# Side-chain requirements of a minibinder against an ArnR1-like winged helix-turn-helix protein

The site on this ArnR1-like winged helix-turn-helix domain-containing protein posed a mixed chemical problem. Its largely helical surface presented leucines and aromatic rings alongside acidic and basic side chains, so a binder had to cover nonpolar groups while leaving nearby charges solvated or paired. All structures and binding effects described here came from computation rather than measurement.

Target sequence: MSSSRRKPSEIVLEILDCIVDKGEATRWDLTKILGTTWQFHHWIEDFLLKERFITERKEKNHYFYSITDLGVQFYELLKNGKLLKAFIKISGKRLRR

Starting minibinder, 63 residues: MSRALKNAIKIFRHVLRRVDSRRLERKVENFAEKAKRASGPEAENALLNAGSDILAELLPAIF

Here is the predicted structure of the unmutated complex.
Amino acid sequence: MSSSRRKPSEIVLEILDCIVDKGEATRWDLTKILGTTWQFHHWIEDFLLKERFITERKEKNHYFYSITDLGVQFYELLKNGKLLKAFIKISGKRLRR
Amino acid sequence: MSRALKNAIKIFRHVLRRVDSRRLERKVENFAEKAKRASGPEAENALLNAGSDILAELLPAIF
């Protein structure tokens, strides 16, 4: 808990990984990743929903979150950046793959 | 311009609206200019990789 702070890109990627892996994630699934309702409002409502990278549907007393086409494009860019940074770190000296 | 590069620019515009940084605005603008001139899959892949780095700079700047 106190030993590290996740970067914004890591937090967002973790959320989108969860949604993509499940097809639809519940509010509880995402709150477990984020830890608090304040973080849920910050990342899900004020960012991912507002920018339309994900959508929300309500069924009875449950909320479900799915990725949009735009969200998939965003997710793929985030994944490329993560892989590229790992590659650059490894190949700081000439590296074979 | 390829669909992947058009999509990257669209993503940058979504995120850039939340950012108040001329440096990052200029990086996105420069990316868009290079994307207009990109020819062939090798140039496109290089730009998409550079675009991912731009996105990694944009996200922290939102907050």

The binder engaged the target through its first and third helices and its C-terminal loop. Each trial made one edit to the reference, the best design at that point, and was compared with it.

## Ser52→Ala

Ser52→Ala, in helix 3, left the ranking essentially unchanged, and the starting design remained the reference. Serine had hydrogen-bonded to the target backbone at Leu77 and Gly81, which alanine only grazed. Those bonds apparently contributed little.

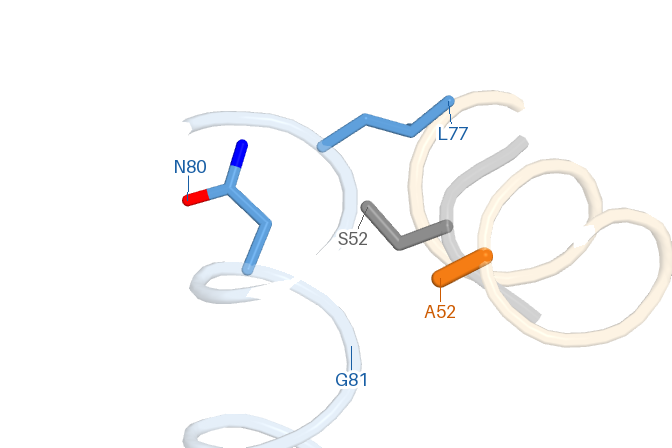
Ser52→Ala, with the old side chain gray, the new one orange and target Leu77, Asn80 and Gly81 blue. Only one of the repeated predictions is pictured each time, with dashes for its possible hydrogen bonds; the text counts only contacts that most of the models share.

## Ala8→Leu

Ala8→Leu, in helix 1, ranked lower. Alanine had rested against target Leu77, but the variant could not be placed reliably. Leucine may have been too long for the space.

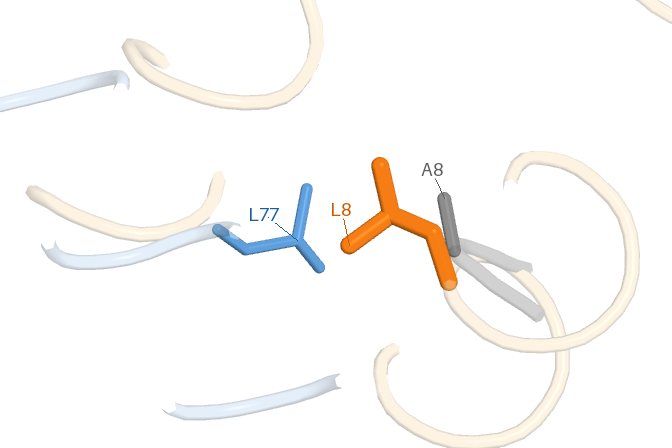
Ala8→Leu beside target Leu77, with the variant laid onto the earlier pose.

## Arg18→Lys

The predicted effect of Arg18→Lys, in helix 1, was negative. Although near target Lys50, arginine had formed a salt bridge with Glu51, bonded to the Asp46 backbone and lain against Phe47. The variant had no dependable binding geometry, suggesting that charge alone could not replace the guanidinium group's reach and hydrogen bonding.

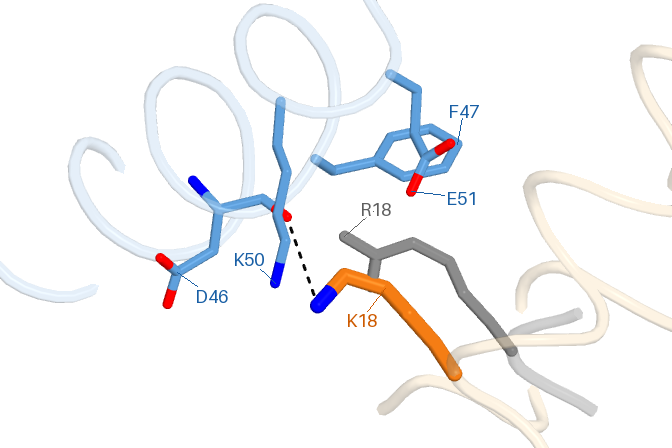
Arg18→Lys with target Asp46, Phe47, Lys50 and Glu51.

## Leu59→Trp

Leu59→Trp, in helix 3, underperformed in silico. Leucine had fitted against target Ser9, Phe47 and Phe74. The variant's placement was uncertain, perhaps because the indole was too bulky there.

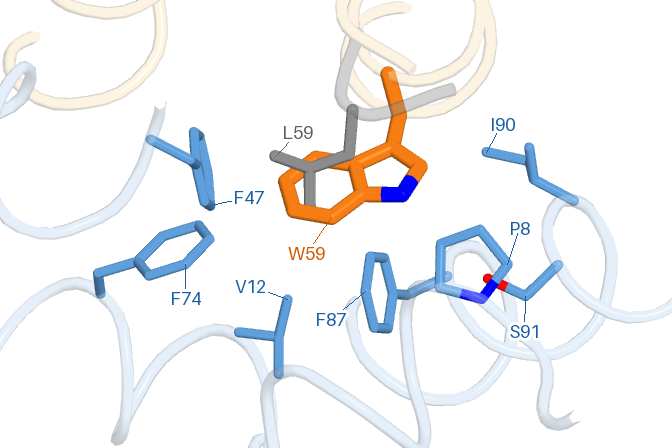
Leu59→Trp among target residues including Pro8, Val12, Phe47 and Phe74.

## Phe63→Gln

Phe63→Gln, at the C-terminus, ranked far higher and became the reference. Phenylalanine had contacted target His42 and Trp43, whereas glutamine scarcely reached His42. Elsewhere, binder Lys10 gained a hydrogen bond to target Gln73. Removing the ring may have let the binder settle better, although the local contacts did not explain so large a gain.

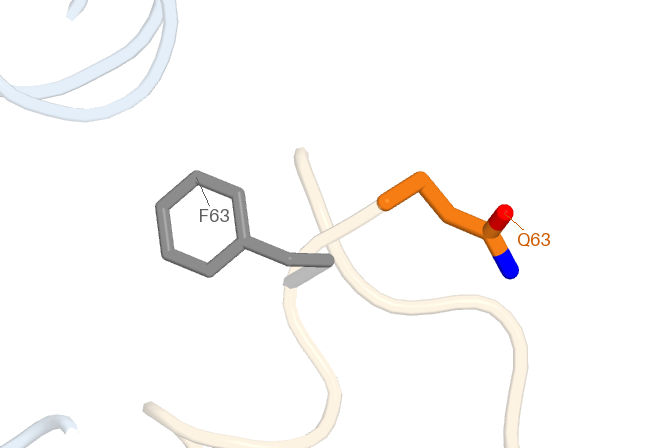
Phe63→Gln, with the old binder laid onto the new pose and no target residue near enough to draw.

## Arg17→Lys

Arg17→Lys, in helix 1, had a neutral predicted effect and was not kept. Both side chains formed a salt bridge with target Glu51, so the two cations appeared interchangeable here.

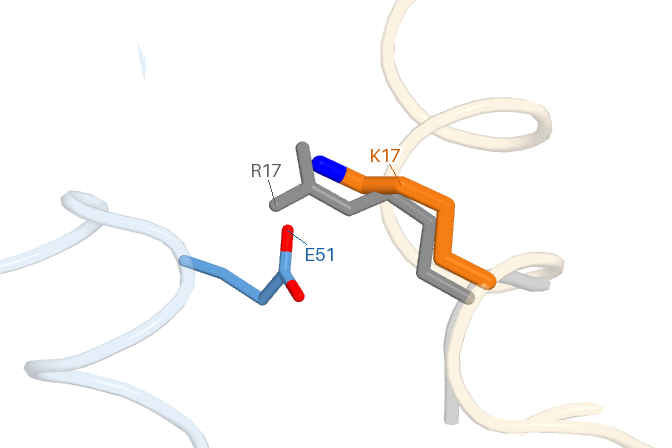
Arg17→Lys beside target Glu51.

## Ile11→Phe

With Ile11→Phe, in helix 1, the modelled interface deteriorated sharply. Isoleucine had nestled among target Phe53, Leu70, Gln73, Phe74 and Leu77. No reliable arrangement emerged for the variant, plausibly because this enclosed position could not accept a rigid ring.

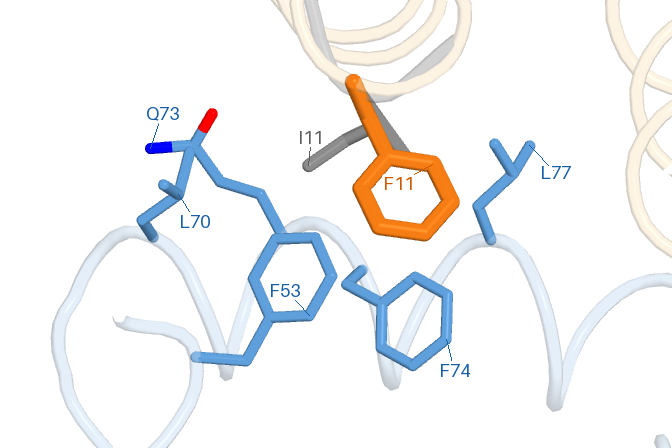
Ile11→Phe laid onto the earlier pose, with target Phe53, Leu70, Gln73, Phe74 and Leu77.

## Ile11→Thr

Ile11→Thr was expected to reduce affinity. Of isoleucine's target partners, threonine retained only Phe74, and binder Lys10 lost its bond to Gln73. Threonine is also β-branched but smaller and polar, so it probably filled this hydrophobic space poorly.

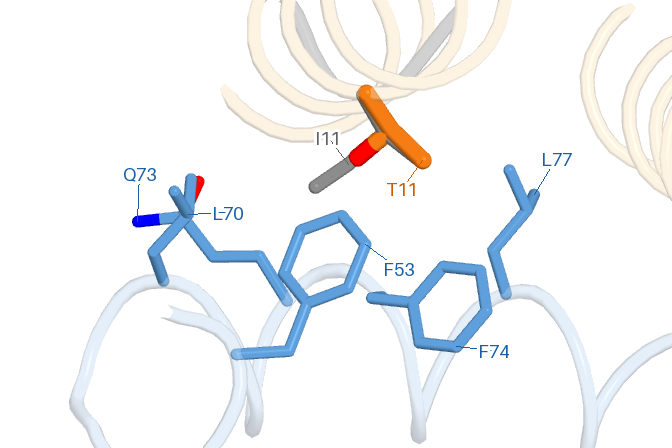
Ile11→Thr with target Phe53, Leu70, Gln73, Phe74 and Leu77.

## Ala8→Val

Ala8→Val ranked level with the reference and was not adopted. Valine preserved the contact with target Leu77, while binder Phe12 lost its own. Position 8 seemed to tolerate modest enlargement, though not leucine's length.

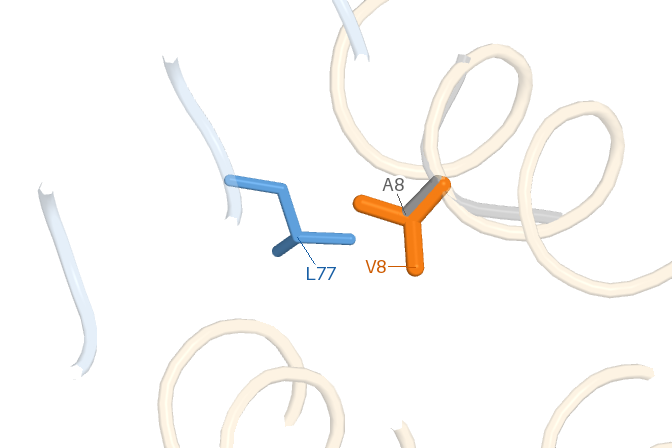
Ala8→Val beside target Leu77.

## Ser52→Tyr

Ser52→Tyr outperformed the reference in silico and was carried forward. Serine's hydrogen bonds to target Asn80 and the backbone of Leu77 and Gly81 gave way to packing against those residues and Leu84, while binder Phe12 drew away from Leu77. Since alanine had been neutral, the benefit probably came from the surface covered by the ring.

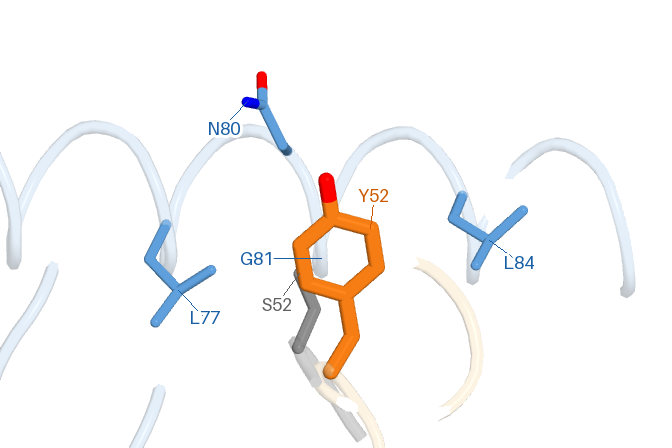
Ser52→Tyr with target Leu77, Asn80, Gly81 and Leu84.

## Arg17→Asn

Arg17→Asn made no appreciable difference to the ranking, so arginine stayed. Asparagine still lay against target Glu51, with a hydrogen bond replacing the salt bridge. Positive charge thus appeared dispensable here.

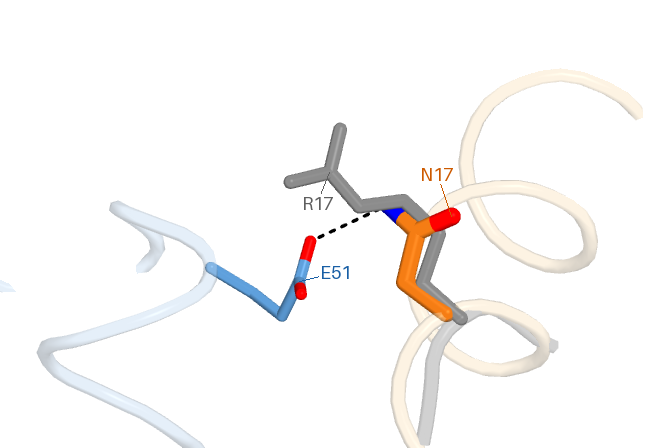
Arg17→Asn beside target Glu51.

## His14→Val

The predicted effect of His14→Val, in helix 1, was negligible, and the reference stood. Histidine had hydrogen-bonded to target Glu51 and contacted Phe53 and Leu70. Valine lay against Glu51 and Phe53, although binder Val15 lost contact with the latter. Compact packing apparently compensated for the missing bond.

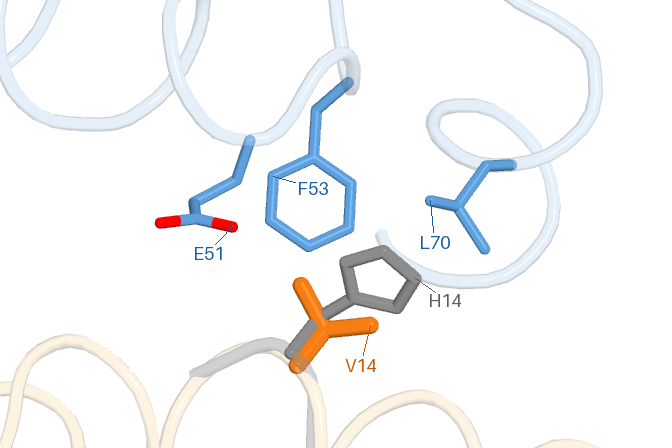
His14→Val with target Glu51, Phe53 and Leu70.

## His14→Tyr

His14→Tyr ranked far lower. Tyrosine kept only target Leu70, and binder Arg17 stopped packing against Glu51. The larger ring presumably could not occupy histidine's place by target Glu51 and Phe53, and a new salt bridge between binder Asp53 and target Lys85 did not offset this.

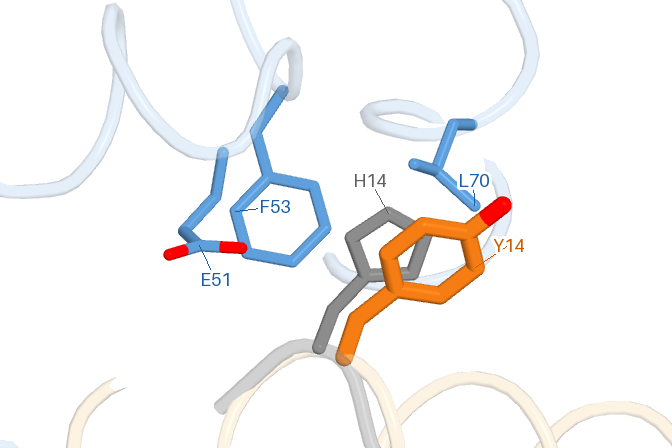
His14→Tyr with target Glu51, Phe53 and Leu70.

## Leu55→Phe

Leu55→Phe, in helix 3, had a strongly negative predicted effect. Both residues contacted target Phe74, Leu77 and Leu78, but binder Val15 and Tyr52 lost target Phe53 and Leu84, respectively. The added bulk may have disturbed the seating of both helices.

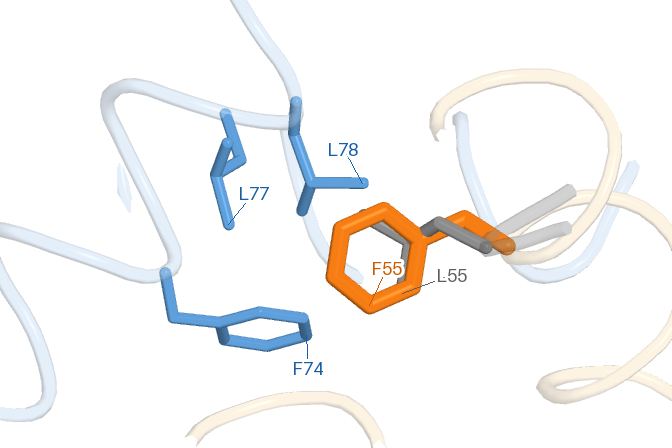
Leu55→Phe with target Phe74, Leu77 and Leu78.

## Lys10→Ser

Lys10→Ser, in helix 1, was expected to reduce affinity greatly. Lysine had lain against target Leu70 and hydrogen-bonded to Gln73, whereas serine merely brushed Leu70. Binder Val15 also lost target Phe53. Serine was probably too short for either of lysine's roles.

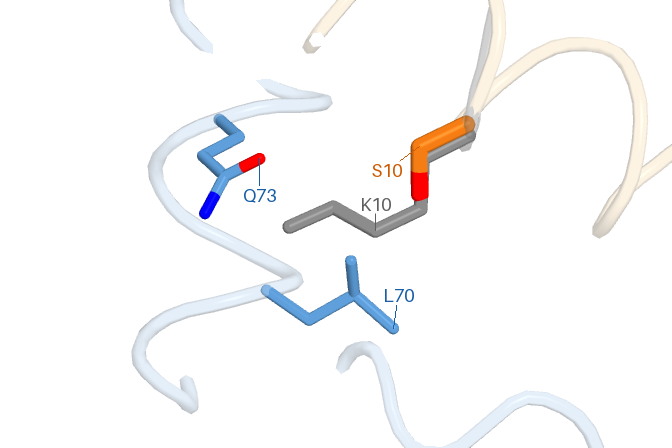
Lys10→Ser with target Leu70 and Gln73.

## Ile62→Met

Ile62→Met, in the terminal loop, underperformed markedly in silico. Methionine kept target Phe47 and added Trp43, while binder Asp53 paired with target Lys85 and binder Val15 lost target Phe53. These contacts did not readily explain the size of the decline.

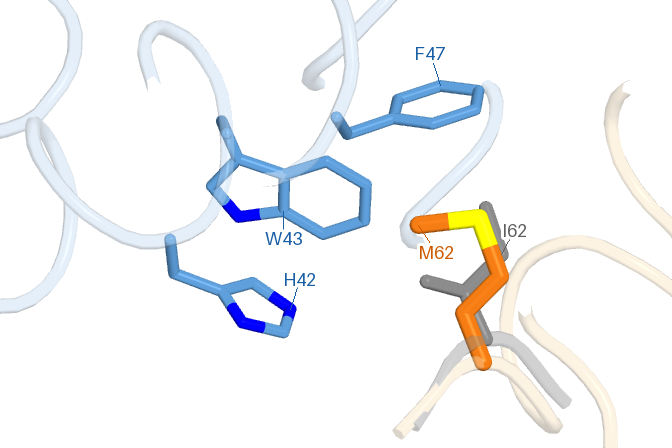
Ile62→Met with target His42, Trp43 and Phe47.

## His14→Asn

After His14→Asn, the modelled interface deteriorated severely. Asparagine hardly reached histidine's target partners Glu51, Phe53 and Leu70. Binder Lys10 also lost its hydrogen bond, and binder Arg17 its packing on Glu51. Across the variants at this position, contact with target Phe53 and Glu51 seemed more important than polarity.

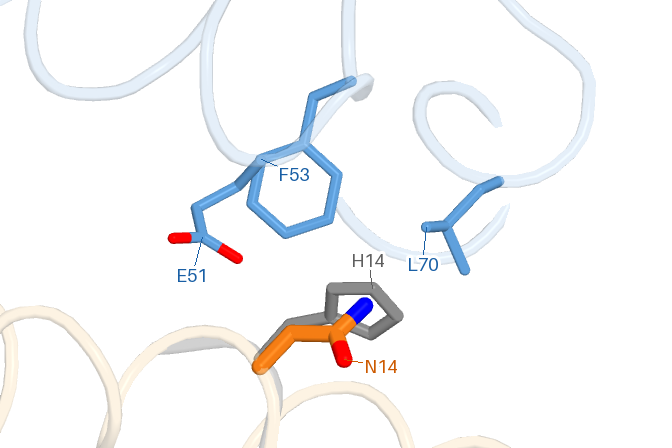
His14→Asn with target Glu51, Phe53 and Leu70.

## Phe12→Leu

Phe12→Leu, in helix 1, improved the modelled interface and became the reference. Leucine settled against target Leu77, which phenylalanine had only skimmed. Binder His14 gained a bond to the target's Glu51 backbone, binder Val15 reached target Phe74, and binder Arg18 formed a salt bridge with target Asp46. Meanwhile, binder Lys10 and His14 left target Leu70, and binder Arg17 ceased packing against Glu51. The smaller side chain may have allowed helix 1 to reseat.

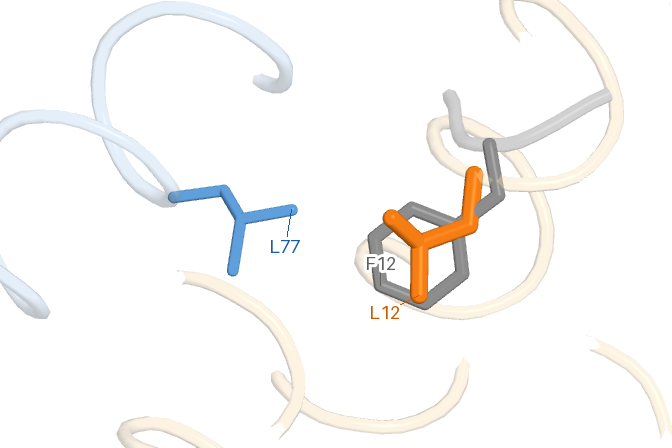
Phe12→Leu beside target Leu77.

## Phe12→Leu/Ser52→Tyr/Phe63→Gln

The best design overall combined these three edits. It ranked far higher than the start, and its interface was predicted with confidence.

Final sequence: MSRALKNAIKILRHVLRRVDSRRLERKVENFAEKAKRASGPEAENALLNAGYDILAELLPAIQ

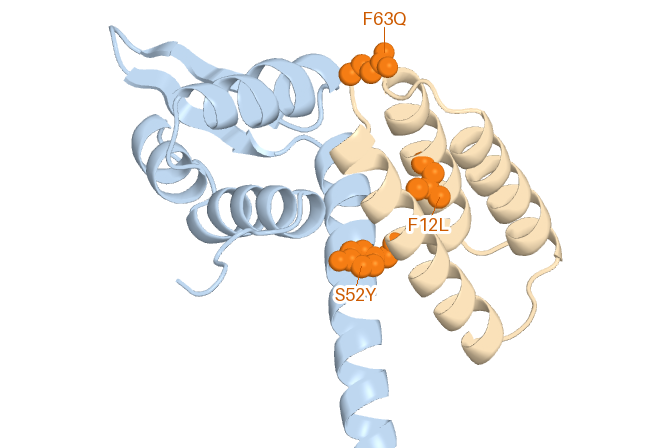
The final complex, with the target pale blue, the binder pale orange and the side chains changed from the start as orange spheres.

The predictions favored an aliphatic binder core of Ile11, Leu55 and Leu59 around target Phe74, with Leu12 and a small residue at position 8 against target Leu77, and Ile62 against target Phe47. At the margins, they favored Lys10 reaching target Gln73, Arg18 pairing with target Asp46 and Glu51, Tyr52 covering the target helix near Gly81, and glutamine over phenylalanine at the C-terminus. Binder position 14 accepted histidine or valine against target Phe53, while position 17 accepted arginine, lysine or asparagine.

They disfavored aromatic replacements at binder positions 11, 55 and 59, along with leucine at 8, serine at 10, threonine at 11, tyrosine or asparagine at 14, lysine at 18 and methionine at 62. On this evidence, the target preferred closely fitted aliphatic side chains at the center, flanked by polar ones long enough to reach their partners.